Side-chain changes in a nanobody designed against ParE

An arginine projects from a helix of the bacterial plasmid stabilization protein ParE, offering a binder both a charged tip and a hydrocarbon stalk. Beside it lies a largely nonpolar surface, against which a 125-residue nanobody was designed. All structures and binding effects described here came from computation rather than experiment.

Target sequence: MPDPSGQWNVRLAARAEKDLREIISWTAEQFGEKQARVYAGTLSAAIVALKGGPDLLAVRRRGEIGSGICTLHVARGGRKGRHLLVFRAAPDRARTVDVLRVLHDAMDLPSRLTPEDR

Starting binder sequence: EVQLLESGGGLVQPGGSLRLSCAASGFTFDDYPMSWVRQAPGKGPEWVSGIVPIFRFTYYARSVKGRFTISRDNSKNTLYLQMNSLRAEDTAVYYCARNKNPDEFPEDVGGLDYRGQGTLVTVSS

Predicted structure:
Amino acid sequence: MPDPSGQWNVRLAARAEKDLREIISWTAEQFGEKQARVYAGTLSAAIVALKGGPDLLAVRRRGEIGSGICTLHVARGGRKGRHLLVFRAAPDRARTVDVLRVLHDAMDLPSRLTPEDR
Amino acid sequence: EVQLLESGGGLVQPGGSLRLSCAASGFTFDDYPMSWVRQAPGKGPEWVSGIVPIFRFTYYARSVKGRFTISRDNSKNTLYLQMNSLRAEDTAVYYCARNKNPDEFPEDVGGLDYRGQGTLVTVSS
């Protein structure tokens, strides 16, 4: 059997890390520290899932946003959430995923990415 | 099998500092949130601090916030607790803990797996 042990590296861009901090801070403000910890777990699980690479069934190709751009919704496996991981396969490294942003699923994604992200 | 081996405890004066370490093996450390739990003499276990596995989100019990810092080094399968401004009430056996469910981040001991002997911290004049 082919071994899927070819796990991908997952890199978080500085903007994505800032997005995560802001999401967690906002969640704590709106819903309390306990819910913020739950959501940090949901976000973390989605990011870890990207170690399976861009071919995961739940990944959506988003060519309308930019070349190679994909999204993965964080609401997976019964978890609740309203955010997308916006990522691409790194153009300069094999078996590496770059998470560019973490954005609310109601946002206009093209307007939230810089030309350099695209 | 899961193993969690704590070290770094000792006797320290009030206001002093200690750094605890926990060597983890037998599971994929990178995938699990980790916590510190402590148990003072004659008291039940108390959750102290936790850290998520992938983007260094940390959280703390109110009694230690601002004085303690949890961190991890995934390349060494090691969890740390830097304890500053120690007080007599911090005297306890400290345990490294793995979340039983990697998707849950409890701030109590019910969802935590802590099985080492712990490391004793004594804060005393």

Numbering runs sequentially along each chain and follows no antibody scheme. At the start, that arginine, target R37, met binder F57 and Y59 from CDR2 and F105 and E107 from CDR3, while binder I54 and F55 covered the nonpolar surface. Each round altered the best binder so far, the incumbent.

In round 1, D31N and F57Y yielded a binder predicted to be tighter. In CDR1, D31 had only grazed target V48 and K51, whereas N31 rested against both and hydrogen-bonded to K51. Y57 kept the ring contacts with target I24, R37 and A40. The new contacts pointed to N31, although neither change was tested alone. Both were carried forward.

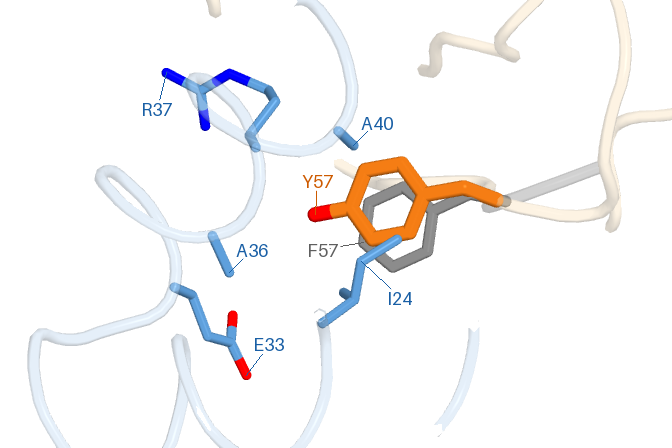
F57Y, with the old side chain in gray, the new one in orange, and target residues including I24, R37 and A40 in blue. Dashes in these pictures mark polar contacts in a single prediction; the text counts only contacts that most of the models share.

Round 2 introduced P53V and Y59R, and predicted affinity fell far below the incumbent's. In CDR2, P53 had brushed target S44 and V48, and Y59 had leaned on R37. The variant could not be placed reliably. Losing proline may have loosened the loop, or the new arginine may have repelled target R37.

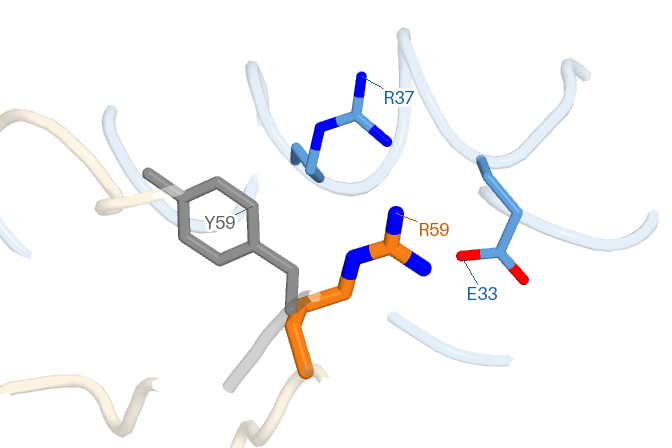
Y59R beside target E33 and R37.

With F55D and D103Y, the round 3 binder was predicted to bind much more loosely. F55 had nestled among target L20, I24, A40, L43, S44 and I47, while D103 in CDR3 had touched R79. No dependable complex emerged. Burying a carboxylate in such a nonpolar patch was a plausible cause.

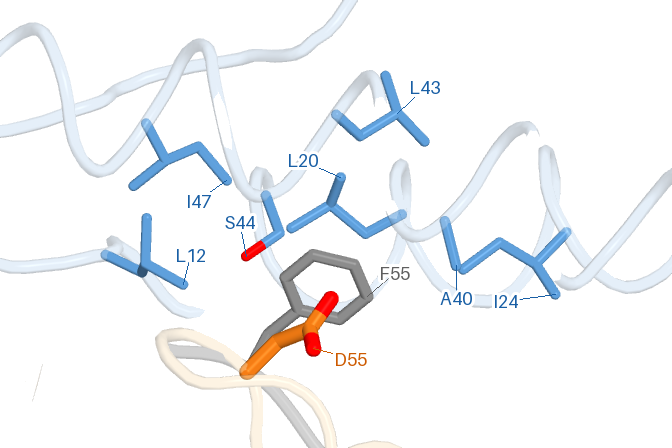
F55D laid onto the earlier design's pose, among target L20, I24, L43 and I47.

Given I54W and Y57V in round 4, the nanobody was expected to be a far looser partner. I54 had fitted against target L12, I47 and V48, and Y57 had spanned I24, R37 and A40. The new binding mode was uncertain, but tryptophan may have crowded the first site and valine underfilled the second.

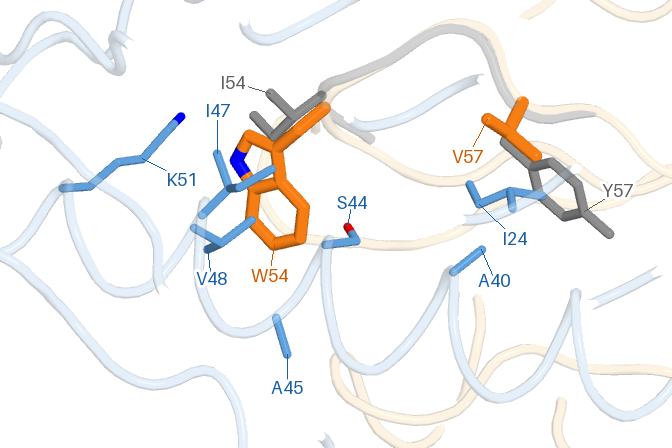
I54W and Y57V laid onto the earlier design's pose, near target I24, R37, I47 and V48.

In round 5, P53I and Y57F made the modelled binder much looser, with no settled position on the target. Phenylalanine had already reached target I24, R37 and A40 in the starting design, just as tyrosine did. Suspicion therefore fell on losing P53, whose ring may have shaped CDR2 despite its faint contact with target S44 and V48.

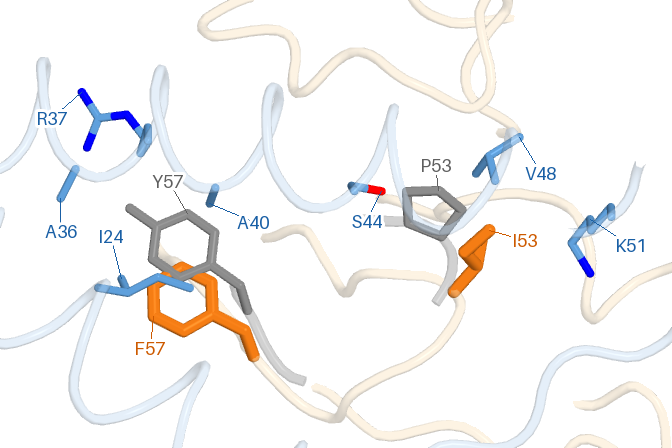
Y57F and P53I with target I24, R37, A40, S44 and V48.

The outcome of Y57L and E107D in round 6 was a large predicted loss of binding. E107 had formed a salt bridge with target R37, which the Y57 ring also contacted. The variant's contacts could not be assigned. Aspartate kept the charge but shortened its reach, and leucine lacked a flat face to lay against the arginine, so either could have mattered.

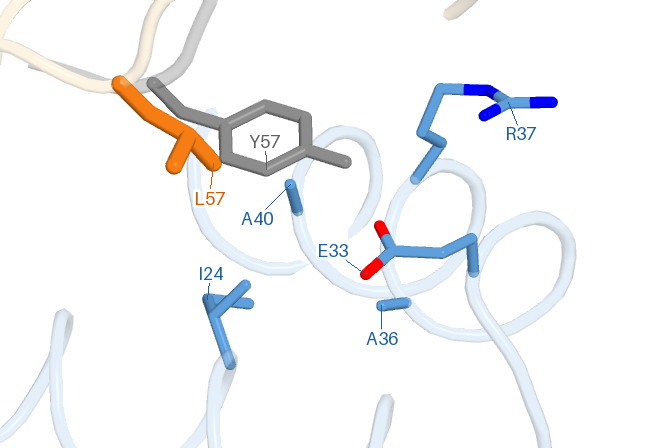
Y57L near target I24, R37 and A40.

Round 7 paired Y57L with E107P and yielded a far looser binder in the prediction, without a trustworthy orientation. Proline could not replace the salt bridge to target R37 and may have distorted CDR3. Because this round and the previous one shared Y57L, neither showed what position 107 needed by itself.

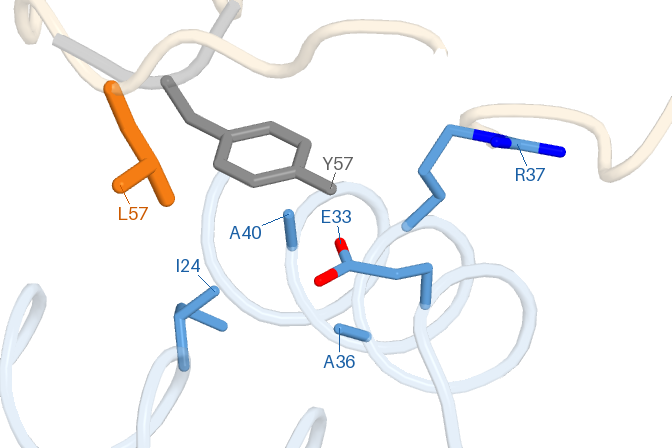
Y57L with target I24, E33, A36, R37 and A40.

Round 8 tried P53I and F55M, and computed affinity dropped steeply. No reliable arrangement was found. Methionine preserved nonpolar character but may have filled the patch around target L20, I24 and L43 less well than a rigid ring. P53I had also featured in round 5, so the loss could not be pinned on methionine.

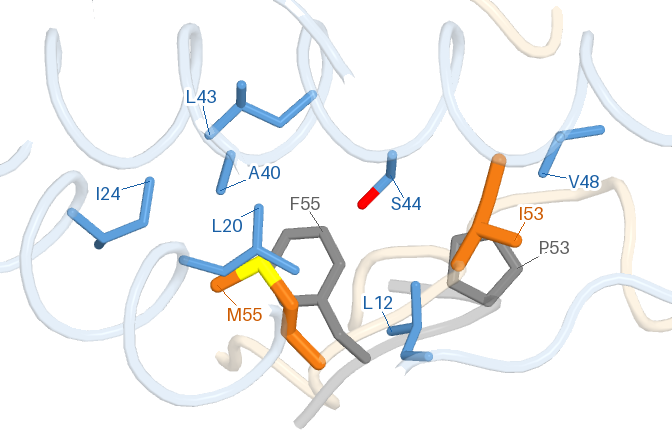
F55M and P53I with target L20, I24, L43, S44 and V48.

Carrying F55N and F105V, the round 9 binder was predicted to hold the target far more loosely. F105 had lain against target R37 and G41 and made a backbone hydrogen bond to R37. The variant had no well-defined placement. It had shed a ring from each of two loops and offered a polar amide to the nonpolar patch, all plausible costs.

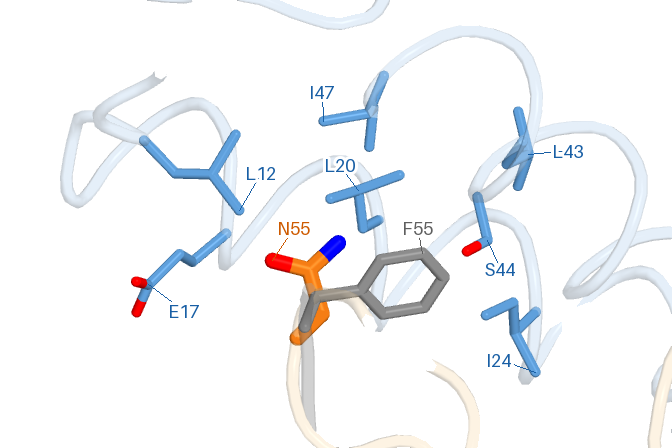
F55N laid onto the earlier design's pose, among target L20, I24, L43 and I47.

With Y57N and Y59S engineered in for round 10, the target was expected to find the binder a much looser partner. Both tyrosines had pressed against target R37, and Y57 also against I24 and A40. The resulting geometry was unresolved, but the small polar replacements probably covered too little of this surface.

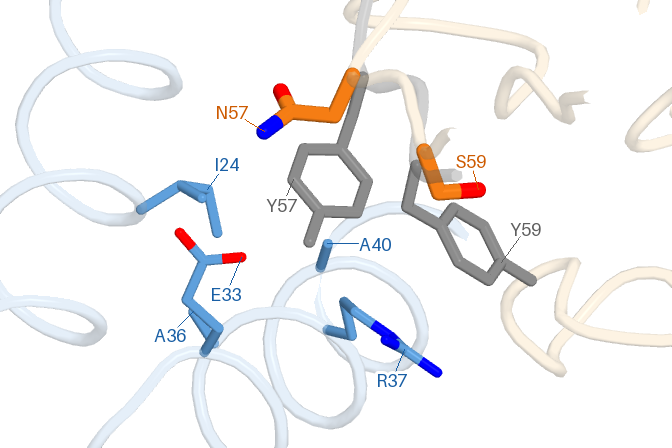
Y57N and Y59S near target I24, R37 and A40.

In round 11, P33A and D103F made the binder tighter by prediction. D103 had contacted target R79, in a loop, whereas F103 lay along the helix on G41, S44, A45 and V48. The small residues there likely left room for a ring to sit close. Position 33 in CDR1 made no consistent contact before or after, though an indirect effect remained possible. This variant became the incumbent.

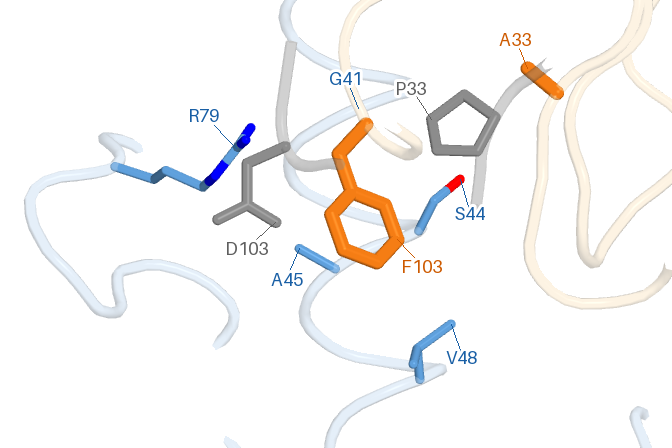
D103F and P33A with target G41, S44, A45, V48 and R79.

The outcome of V52G and E107Q in round 12 was a large predicted gain in binding. V52 in CDR2 had skimmed target A40 and S44, while G52 made no lasting contact. Q107 stayed against target R37, exchanging the salt bridge for a hydrogen bond. Binder F55 gained contact with target I24 but lost S44 and I47, and binder F105 lost its backbone hydrogen bond to R37. These contacts did not readily explain the gain, although removing valine may have let CDR2 resettle. Both changes were kept.

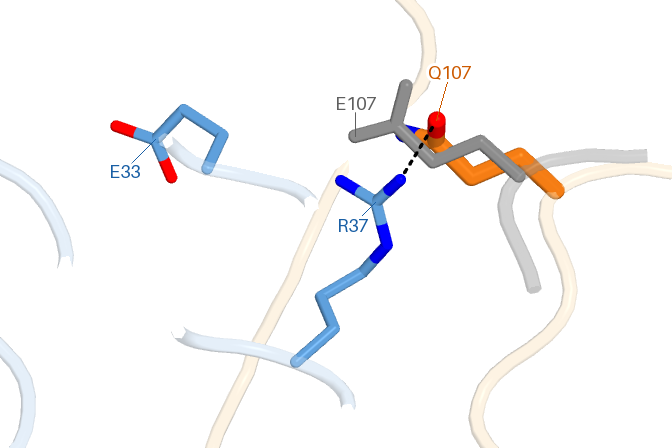
E107Q beside target E33 and R37.

In round 13, F103I and F105Y yielded a binder computed to be much looser. I103 reached only target A45 and R79, giving up G41, S44 and V48. Y105 retained the contacts with target R37, A40 and G41 and added a hydrogen bond to S44. That bond apparently could not offset the reduced helix coverage, or the hydroxyl carried a cost of its own.

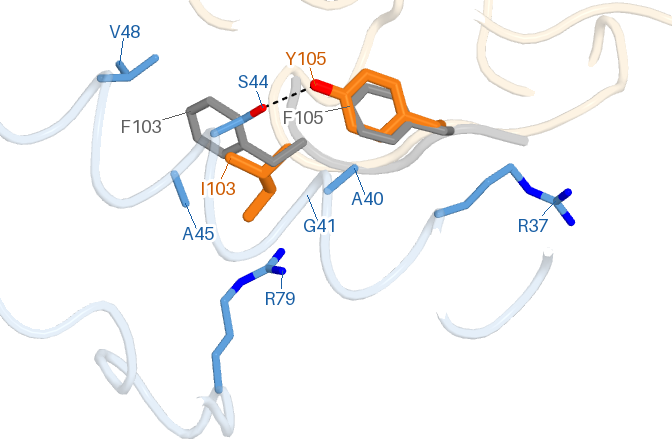
F103I and F105Y with target R37, G41, S44, A45 and R79.

Round 14 applied Y57F and Q107E, and predicted affinity roughly matched that of the incumbent, which was retained. F57 still met target I24, R37 and A40. E107 restored the salt bridge to R37, and the backbone hydrogen bond from binder F105 returned. Unless the two changes cancelled, each position accepted either residue, suggesting that V52G had mattered in round 12.

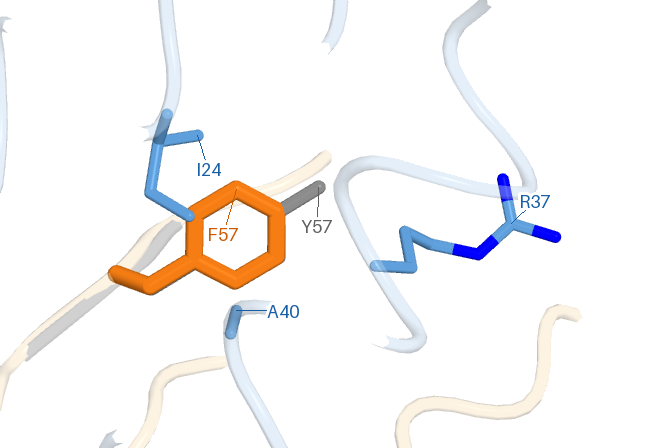
Y57F against target I24, R37 and A40.

With T28Q and F105S, the round 15 binder was predicted to bind far more loosely. Position 28 in CDR1 stayed peripheral, grazing target Q7 as well as K51. S105 lost the ring's hold on target R37, A40 and G41, and binder P53, F55 and Y57 parted from S44, L43 and R37, respectively. Binder N31 gained packing with target K51, and binder E104 a salt bridge with R79, without making up the difference. The F105 ring may thus have helped seat CDR2.

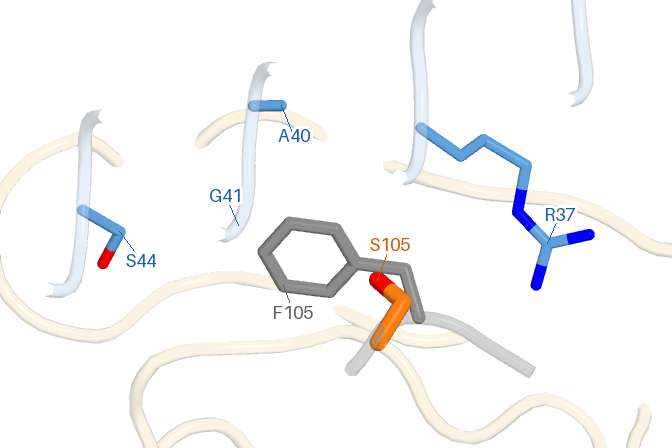
F105S near target R37, A40, G41 and S44.

Once Y57R and F103Y were introduced in round 16, the nanobody was expected to be a much looser partner, and its placement was unclear. Arginine put a positive charge where Y57 had touched target R37. Tyrosine added a hydroxyl where F103 had fitted against target G41, S44, A45 and V48. Repulsion or crowding could have been responsible.

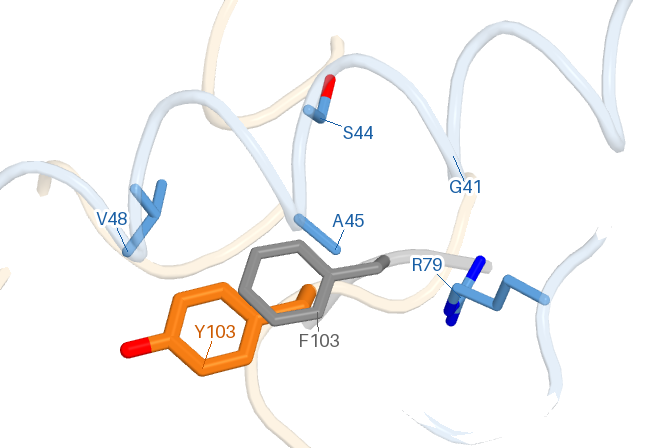
F103Y laid onto the earlier design's pose, near target G41, S44, A45 and V48.

In round 17, N31Y and F103W made the modelled binder far looser, leaving no credible complex to inspect. N31 had hydrogen-bonded to target K51, and F103 had covered the helix between G41 and V48. Both replacements were bulkier and may not have fitted these sites.

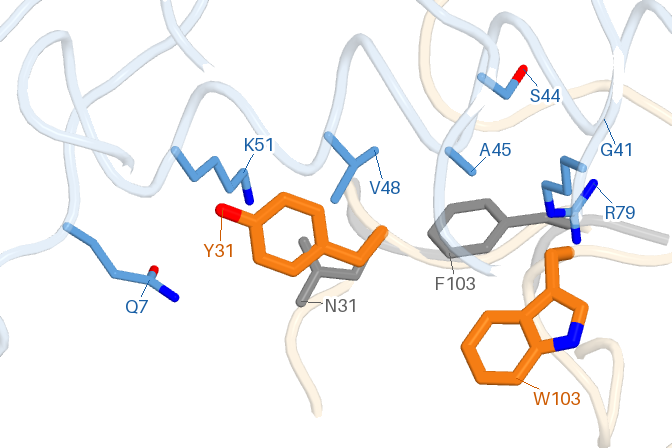
F103W and N31Y laid onto the earlier design's pose, with target G41, S44, V48 and K51.

The outcome of N101D and F105N in round 18 was a large computed loss of binding. Position 101 in CDR3 went from no regular contact to a glancing one with target R79, while N105 only brushed R37. Binder F55 lost target A40 and L43, and binder Y57 lost R37. The resemblance to round 15 again implicated the missing F105 ring.

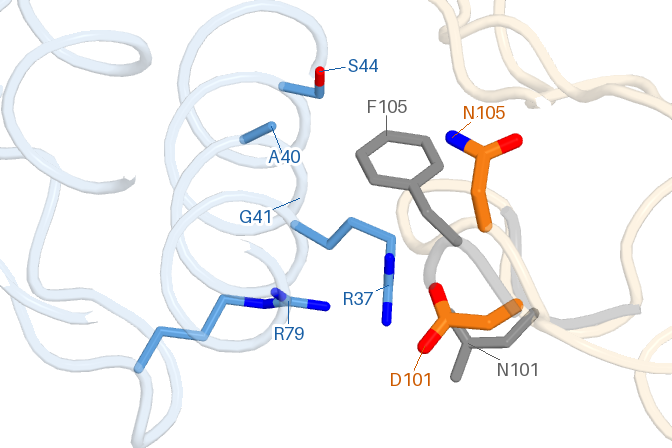
F105N and N101D with target R37, A40, G41 and R79.

The best design overall came from round 12 and carried D31N, P33A, V52G, F57Y, D103F and E107Q. It was predicted to bind far better than the start, with a confidently modelled interface.

Final binder sequence: EVQLLESGGGLVQPGGSLRLSCAASGFTFDNYAMSWVRQAPGKGPEWVSGIGPIFRYTYYARSVKGRFTISRDNSKNTLYLQMNSLRAEDTAVYYCARNKNPFEFPQDVGGLDYRGQGTLVTVSS

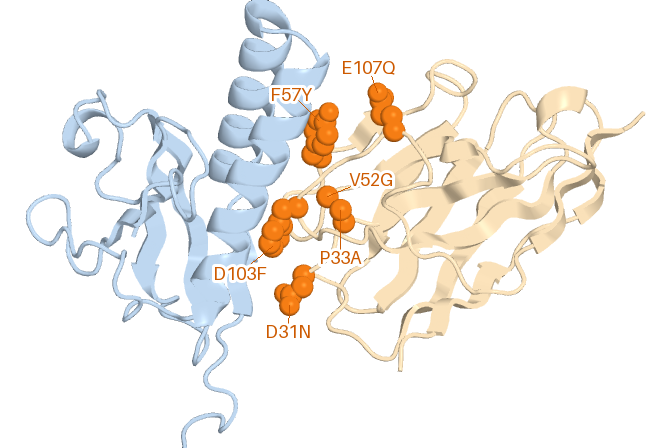
The whole final complex, with the target in pale blue, the binder in pale orange and side chains that differ from the start as orange spheres.

The predictions favored a nonpolar core spread over ParE's helical surface. Binder I54 covered target L12, I47 and V48, and binder F55 covered L20, I24, A40 and L43. From CDR3, F103 lay on target G41, S44, A45 and V48, and F105 on R37, A40 and G41. Target R37 was best surrounded by that ring, tyrosine or phenylalanine at binder position 57, tyrosine at 59, and glutamine or glutamate at 107. Polar contacts completed the rim, where binder N31 hydrogen-bonded to target K51, and binder D30 and R56 formed salt bridges with target K51 and E17, respectively. The preferred CDR2 had glycine at 52 and proline at 53, perhaps for loop shape.

The predictions disfavored variants that replaced P53, removed the rings at 55, 57, 59 or 105, placed arginine near target R37, enlarged I54, or exchanged F103 for isoleucine, tyrosine or tryptophan. Since every change was made as one of a pair, these single-position preferences remained inferences. Together they favored preserving well-fitted aromatic packing over adding hydrogen bonds or salt bridges.